How does a small protein grip a surface that is partly oily and partly polar? Burying hydrocarbon is favorable, but a polar group that gives up its water needs a new partner. That was the problem posed by this site on a putative tRNA (cytidine(34)-2'-O)-methyltransferase from Prochlorococcus. Every effect on binding described here was computed, as was every structure, and none was measured.

The target sequence: MNVKPHHLKVALFEPRIPQNTGNIGRTCAAFQIPLHLIKPLGFSLDSKLLKRAGLDYWDFIDLTTHENFSAFKIHISDKRLIGFSKKDGIPLNKITFKPEDVLLFGREDTGLPEDIREACDLMVSIPMPGKADSDGSNGVRSLNLSSACAIASYSALVDQLS

The starting minibinder, 76 residues long: DEDDFAAAFFDLDSDESAAERLLKIMFQIIAEDIENGGDGGYDPEEQEEEVAEIAEFFESLDEDLPSIFYDFLRAR

This is the structural model for those sequences.
């Protein structure tokens, strides 16, 4: 790939569905982006569901786990931390990614807690057209976490092209 | 090395630009995620809705992406 050596990272905050983590692992292996998991996980790293989702490429994933968000934050030091959410943040098509950005995704069901969102340097949304309602609870179908991660990773890598 | 890994797993063409290879990888991942039902359920109607939502999002990035995405899906 003609992209400059990248220093991007993808991180999952307390992931719950092993199939999503496996699929995101495939994305990270294909894009050559290190994957970080922030505990607690909703599954064992030895789980058959995770291994099945990872299939042929699991051994190519550069995987790191962290005991909690504080340990993860120390690990990434002063790198820009970009949290992704369904509804809040700067639209993905309005952001220019930097080479050392860290892309943080939340739990499949609850997303990123408020204290984690406040710790991010930026919050970015992937705008999903749909029916809005007065209380914001229906009409808009959210992307699967793995699809959101693939789109965001693609966008970040395209920004690194010269 | 790195190009060989992606080419082997996604059947990439050596003549493609870096941008084309990244797009193909993204599309393949999304297509497989849709087919597998990433949150533990499979439903053909939900699958079609997910494709349409993703295509609408792609339009916001580049007006040509939805047609390319649908062509990619039809060719699978």
């Amino acid at each position: 790939m003609n992209v400059k050596p990248h220093h991007l990272k993808v991180a999952l905050f307390e992931p719950r569905i092993p199939q999503n983590t496996g699929n995101i692992g495939r994305t990270c292996a294909a894009f050559q982006i290190p994957l970080h998991l922030i505990k607690p996980l909703g599954f064992s790293l030895d789980s058959k569901l995770l291994k099945r989702a990872g299939l042929d490429y699991w051994d190519f994933i550069d995987l790191t786990t962290h005991e909690n968000f504080s340990a993860f934050k120390i690990h990434i030091s002063d790198k820009r931390l970009i949290g992704f959410s369904k509804k809040d943040g700067i639209p993905l098509n309005k952001i220019t990614f930097k080479p050392e950005d860290v892309l943080l995704f939340g739990r499949e069901d609850t997303g990123l807690p408020e204290d984690i969102r406040e710790a991010c340097d930026l919050m970015v949304s992937i705008p999903m057209p749909g029916k809005a309602d007065s209380d914001g609870s229906n009409g808009v179908r959210s992307l699967n976490l793995s699809s959101a991660c693939a789109i965001a990773s693609y966008s970040a890598l395209v920004d690194q092209l010269s | 090395d790195e190009d060989d890994f992606a080419a082997a797993f996604f059947d990439l063409d050596s003549d493609e630009s870096a941008a084309e290879r990244l797009l193909k990888i993204m599309f393949q991942i999304i297509a497989e995620d849709i087919e597998n039902g990433g949150d533990g359920g499979y439903d053909p109607e939900e699958q079609e809705e997910e494709v349409a939502e993703i295509a609408e999002f792609f339009e916001s990035l580049d007006e040509d992406l939805p047609s390319i995405f649908y062509d990619f899906l039809r060719a699978r």

The binder's second helix laid L22, M26, I29 and I30 across a patch including target F31, A150, I151 and Y154. Further along, binder E32 paired with target R26, and D33 hydrogen-bonded to target S146 and S147. The first helix brought F5 to target Y57, and the third brought F57 to target I126 and P127. A script chose changes to the binder, and each variant was compared with the current lead.

We begin with F10->N + I30->P + E32->P, which was expected to hurt badly. No reliable complex emerged. F10 had touched target A30, I30 had covered target S147 and I151, and E32 had supplied the salt bridge. Proline lacks a backbone hydrogen-bond donor, so a pair of them may well have broken the second helix.

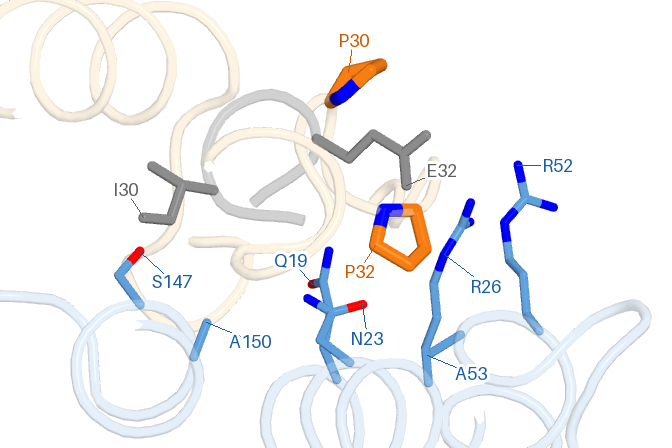
I30->P + E32->P laid onto the earlier pose near target R26, S147 and A150, with old side chains gray, new ones orange and target residues blue. These views use one predicted model apiece and draw its polar contacts as dashes; some don't hold up in repeat predictions, and the text doesn't count them.

D33->T + N36->H + E46->V was predicted to be neutral. Position 33 traded its hydrogen bonds to target S146 and S147 for contact with target N144, while H36 and V46 stayed clear. Apparently aspartate's bonds were replaceable.

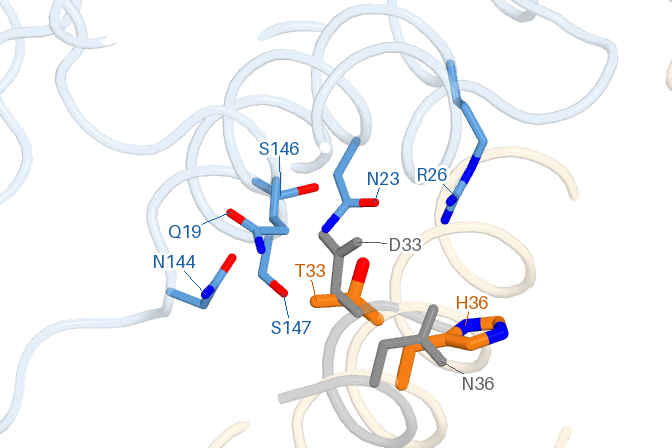
D33->T + N36->H beside target N23, N144, S146 and S147.

E32->D + E46->Q was also expected to make little difference. The shorter acid still reached target R26, and position 46 gave up only a glancing contact with target R141.

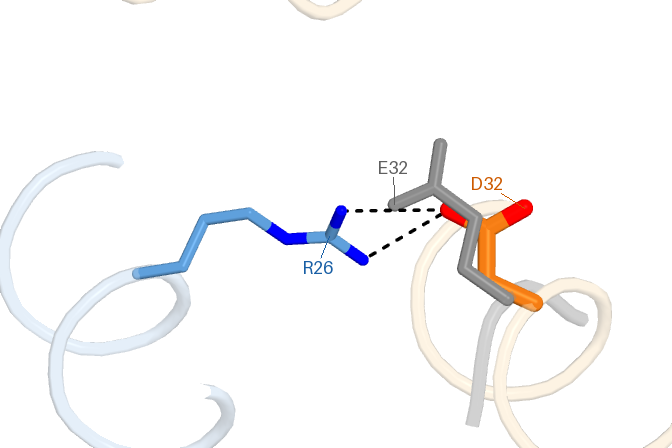
E32->D beside target R26.

For G38->S + E53->R, the prediction was again neutral. Position 38 remained off the interface. R53 added contact with target P129 but placed a positive charge near target R141, and the effects may have cancelled. The starting design was still the current lead.

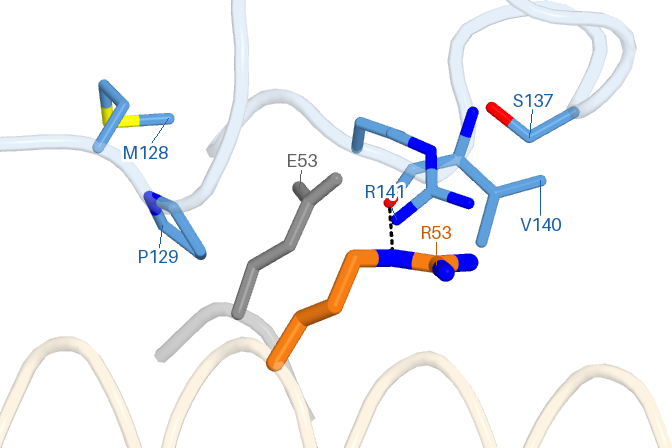
E53->R near target M128, P129 and R141.

I29->Y + E49->A + E53->M gave a far poorer predicted binder, which could not be placed with confidence. I29 had sat against target T27 and A150, where a tyrosine ring might have been too bulky. Both glutamates had been near target R141, so the blame could not be assigned.

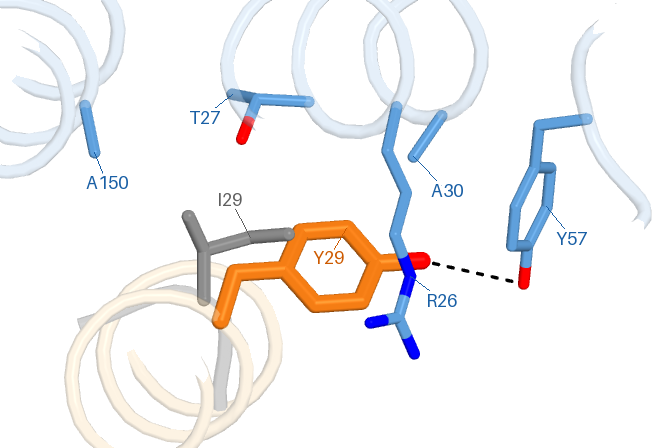
I29->Y among target R26, T27, A30 and A150.

D3->I + A19->Y + M26->V was predicted to be strongly deleterious, again without a dependable complex. D3 and A19 had only grazed the target, whereas M26 had reached target A150, I151 and Y154. Short, branched valine perhaps fell short of them, though a large tyrosine at 19 could also have interfered.

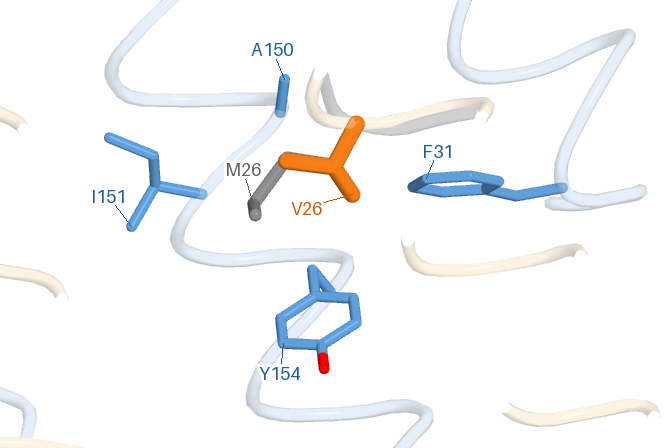
M26->V facing target F31, A150, I151 and Y154.

E16->D + L22->Y + G40->V was expected to help. Y22 kept leucine's contacts with target F31, Y154, L157 and L161, losing the one with target M1, and binder A18 moved from target N2 to L161. Neither D16 nor V40 consistently touched the target, which suggested that the broad ring suited this hydrophobic patch, although it was not tested alone. All three changes entered the current lead.

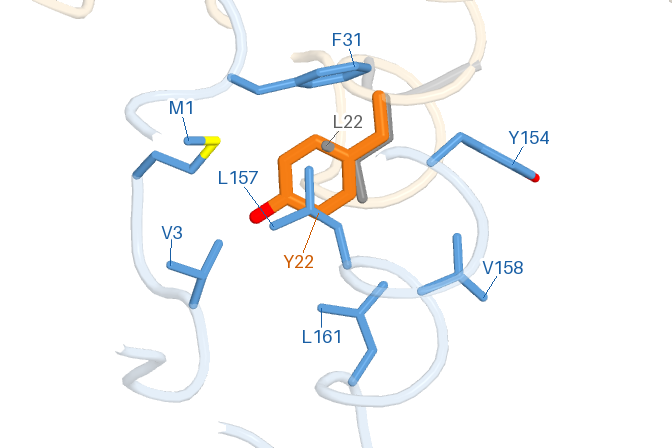
L22->Y against target F31, Y154, L157 and L161.

E53->R + L61->V made a poorer predicted binder. R53 again approached the like charge of target R141. V61 lost leucine's contacts with target L92 and N93, and binder S60 lost its backbone hydrogen bond to target N93. Since R53 had been tolerated earlier, the shortened side chain at 61 seemed the likelier cause.

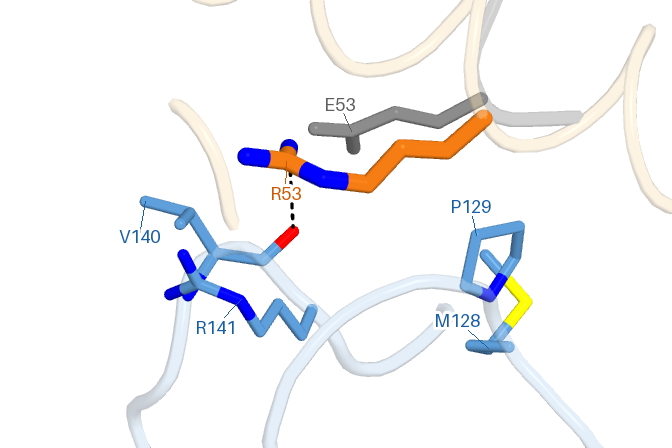
E53->R beside target P129, V140 and R141.

With D1->S + F5->L + D33->Q, the predicted effect was severely deleterious. The binder settled in a different position. L5 lost the ring's contacts with target A29, A30, Y57 and F60, and Q33 merely brushed target S147, to which aspartate had hydrogen-bonded. Position 1 touched nothing either way. Weakening separate footholds together may have let the binder slide.

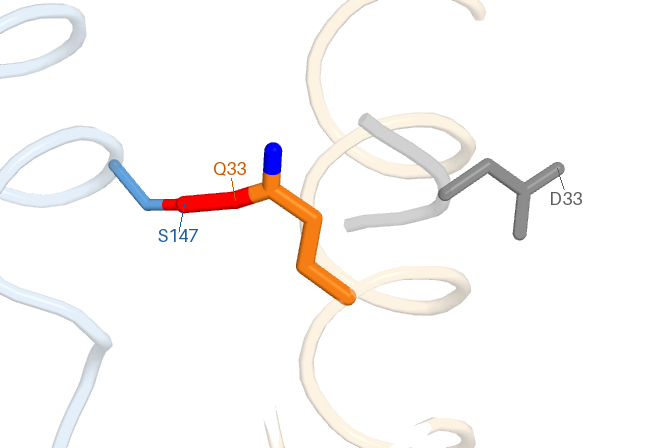
D33->Q near target S147, with the old binder laid onto the new pose.

E2->Q + M26->E + D33->I + E56->K was expected to hurt greatly, and no trustworthy arrangement was found. E2 had touched target Q32, and E56 target P129. The other changes inverted the local chemistry, offering a charge to the oily patch at target I151 and hydrocarbon to target S147. Either mismatch could have been costly.

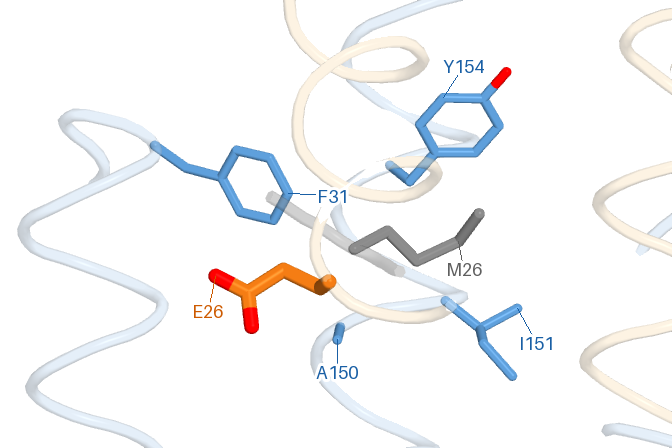
M26->E laid onto the earlier pose, near target F31, A150, I151 and Y154.

D1->S + F9->D + D33->Q + E53->M was predicted to be beneficial. Q33 now lay against target N23 and hydrogen-bonded to target S146. M53 spread over target M128, R141, S142 and L143, where glutamate had hardly made contact. Binder Y22 gained target V3 and a hydrogen bond to the backbone of target K4, while D9 gave up phenylalanine's contacts with target D56 and Y57. Notice that S1, Q33 and M53 had all appeared in much poorer variants, so their company evidently mattered. All four changes joined the current lead.

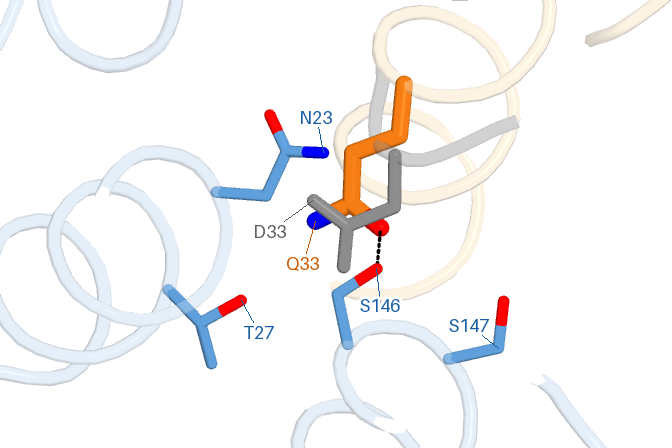
D33->Q among target N23, T27, S146 and S147, with the old binder laid onto the new pose.

Y22->R + L23->Q produced a much poorer predicted binder, in an altered orientation. R22 still touched target F31, Y154, L157 and L161, but lost target V3, V158 and the K4 hydrogen bond. Q23 remained against target Y154. Charged and polar groups were probably poor company for so nonpolar a surface.

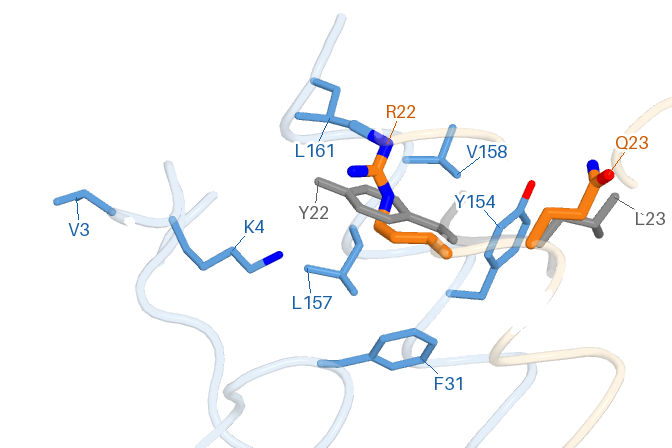
Y22->R + L23->Q near target V3, K4, F31 and Y154.

A8->I + Y22->D + I25->Y + V40->D was expected to do great harm, and yielded no credible complex. A8 and V40 had offered little or no contact. Aspartate at 22 would have replaced a well-surrounded ring with a small charge, and tyrosine might have crowded the space where I25 met target N2 and F31.

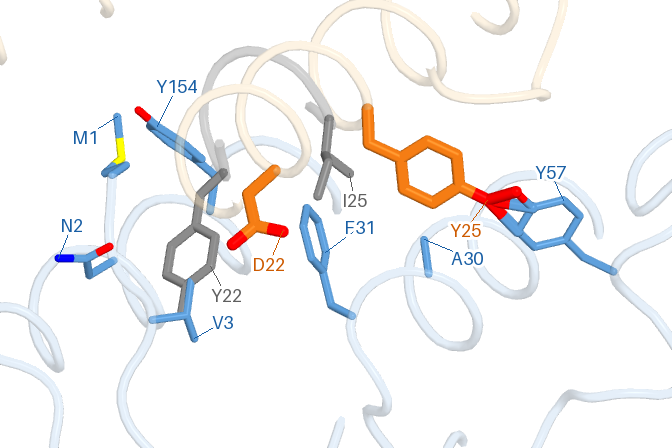
Y22->D + I25->Y near target N2, V3, F31 and Y154.

F5->K + L23->F + I29->Y was predicted to be strongly deleterious. Position 5 switched from target D56 to F60, F23 stayed on target Y154, and Y29 added target R26 and A30 to its T27 contact. Binder Y22, however, lost target V158 and the K4 hydrogen bond. The larger rings may have nudged the helix out of its seat.

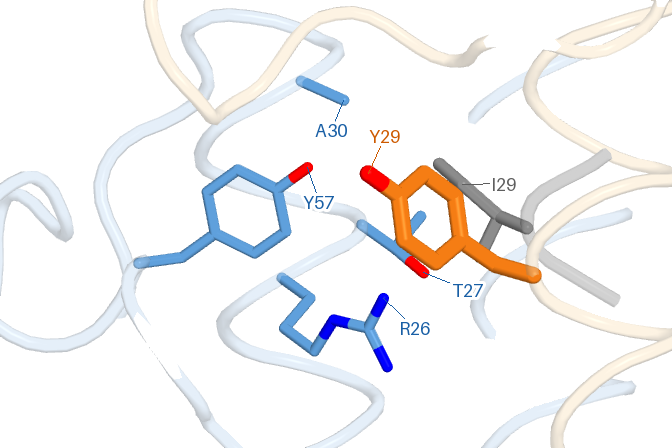
I29->Y beside target R26, T27, A30 and Y57.

F57->P + L61->K was expected to hurt severely, leaving the binding mode uncertain. L61 had by then only skimmed target N93, but F57 had nestled among target I126, P127, M128 and I151. Proline removed that ring and probably distorted the third helix too.

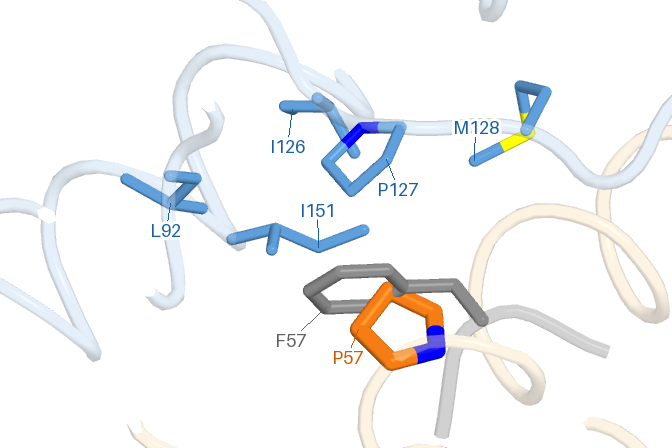
F57->P laid onto the earlier pose, among target L92, I126, P127, M128 and I151.

L12->Y + I29->L gave a better predicted binder. Y12 turned a faint contact with target N2 into a hydrogen bond. Where isoleucine had touched target T27, L29 also reached target R26, A30 and F31. Leucine favors helices and may have filled this space without tyrosine's bulk. Either change could have supplied the gain, and both passed into the current lead.

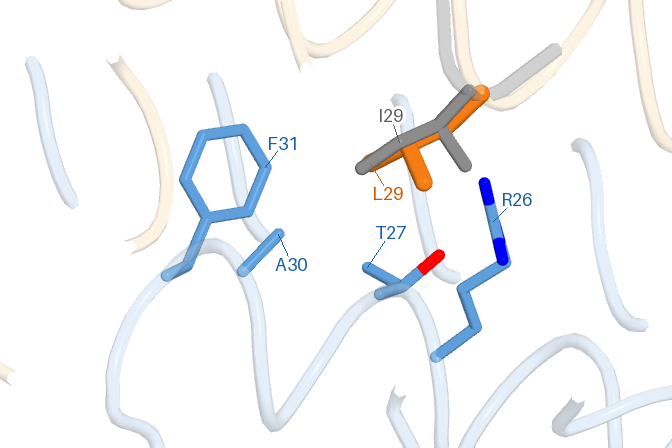
I29->L against target R26, T27, A30 and F31.

The pair A18->V + M26->L was predicted to be deleterious. V18 kept its contact with target L161, but L26 lost target I151, and binder R21 and Y22 lost their hydrogen bonds to the target backbone at N2 and K4. Methionine's unbranched reach may have mattered, or valine may have disturbed that end of the helix.

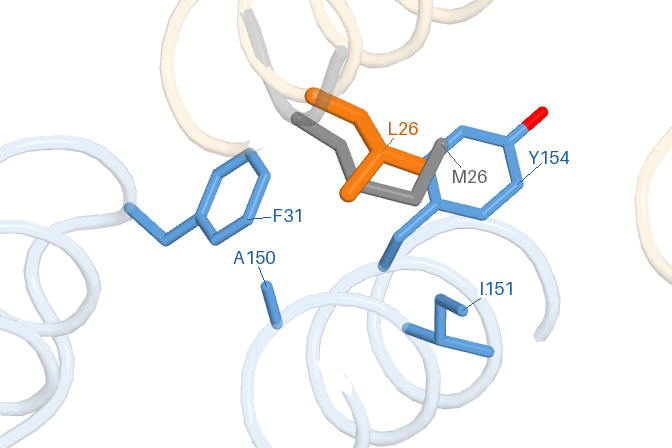
M26->L facing target F31, A150, I151 and Y154.

A19->L + Q33->A + Y42->E + E50->V was expected to hurt heavily, and the binder found no convincing position. A19 and Y42 had been marginal. Q33, though, had hydrogen-bonded to target N23, T27 and S146, and E50 to target N144 and S147. Alanine and valine side chains could do neither job, a plausible source of the loss.

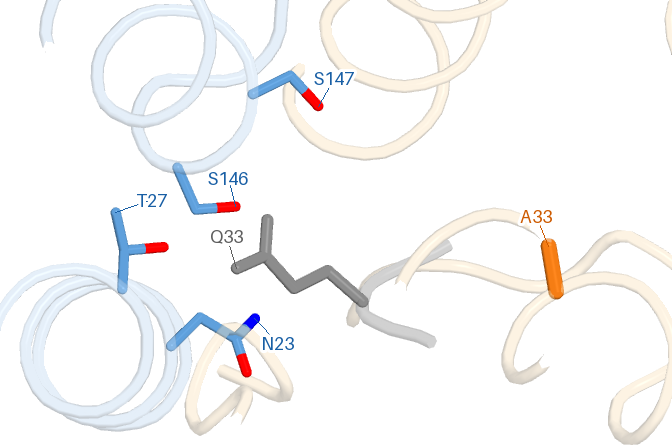
Q33->A laid onto the earlier pose, near target N23, T27, S146 and S147.

R21->H + Y22->L + E32->F + E49->F resulted in a far poorer predicted binder. H21 let go of target N2, and L22 retained most hydrophobic contacts but lost target V3 and the K4 hydrogen bond. F32 touched target R26 without a salt bridge, and F49 met target R141. The new contacts apparently did not repay the lost polar ones.

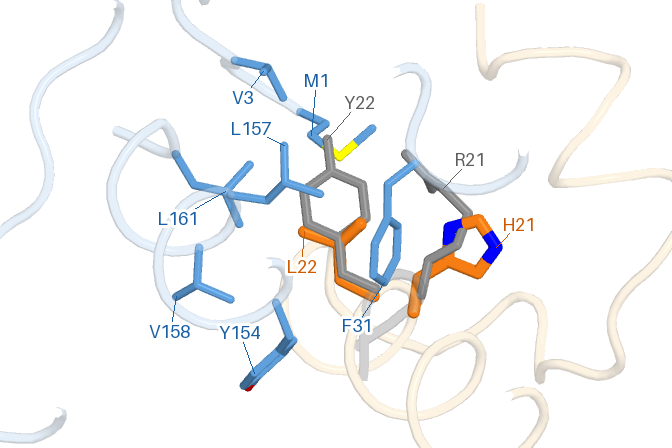
Y22->L + R21->H near target V3, F31, Y154 and L161.

The best design overall was therefore the one completed by L12->Y + I29->L, a far better predicted binder than the start, with a confidently modelled interface. It also carried D1->S, F9->D, E16->D, L22->Y, D33->Q, G40->V and E53->M. In this complex, D9 hydrogen-bonded to target Y57 and V40 touched target Q19.

Its sequence: SEDDFAAADFDYDSDDSAAERYLKIMFQLIAEQIENGGDVGYDPEEQEEEVAMIAEFFESLDEDLPSIFYDFLRAR

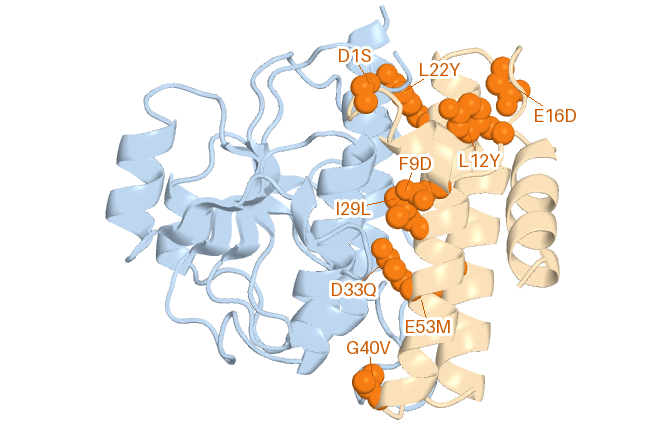
The final complex, with the target pale blue, the binder pale orange and side chains that differ from the start as orange spheres.

So what did this target want? Bearing in mind that changes always came in groups, the predictions favored a well-fitted hydrophobic face on the second helix: tyrosine at 22 to cover target F31 and Y154 and bond to the K4 backbone, methionine at 26 to reach target I151, leucine at 29 and isoleucine at 30. The flanking helices contributed phenylalanines at 5 and 57, and methionine at 53 against target M128 and L143.

Around that core, the predictions favored polar partners: binder Y12 and R21 for target N2, an acid of either length at 32 for target R26, and Q33 and E50 for the region around target S146 and S147. They disfavored variants with proline in the contact helices, charge at 22 or 26, shorter branched residues at 26, tyrosine at 29, or plain hydrocarbon in place of those polar partners.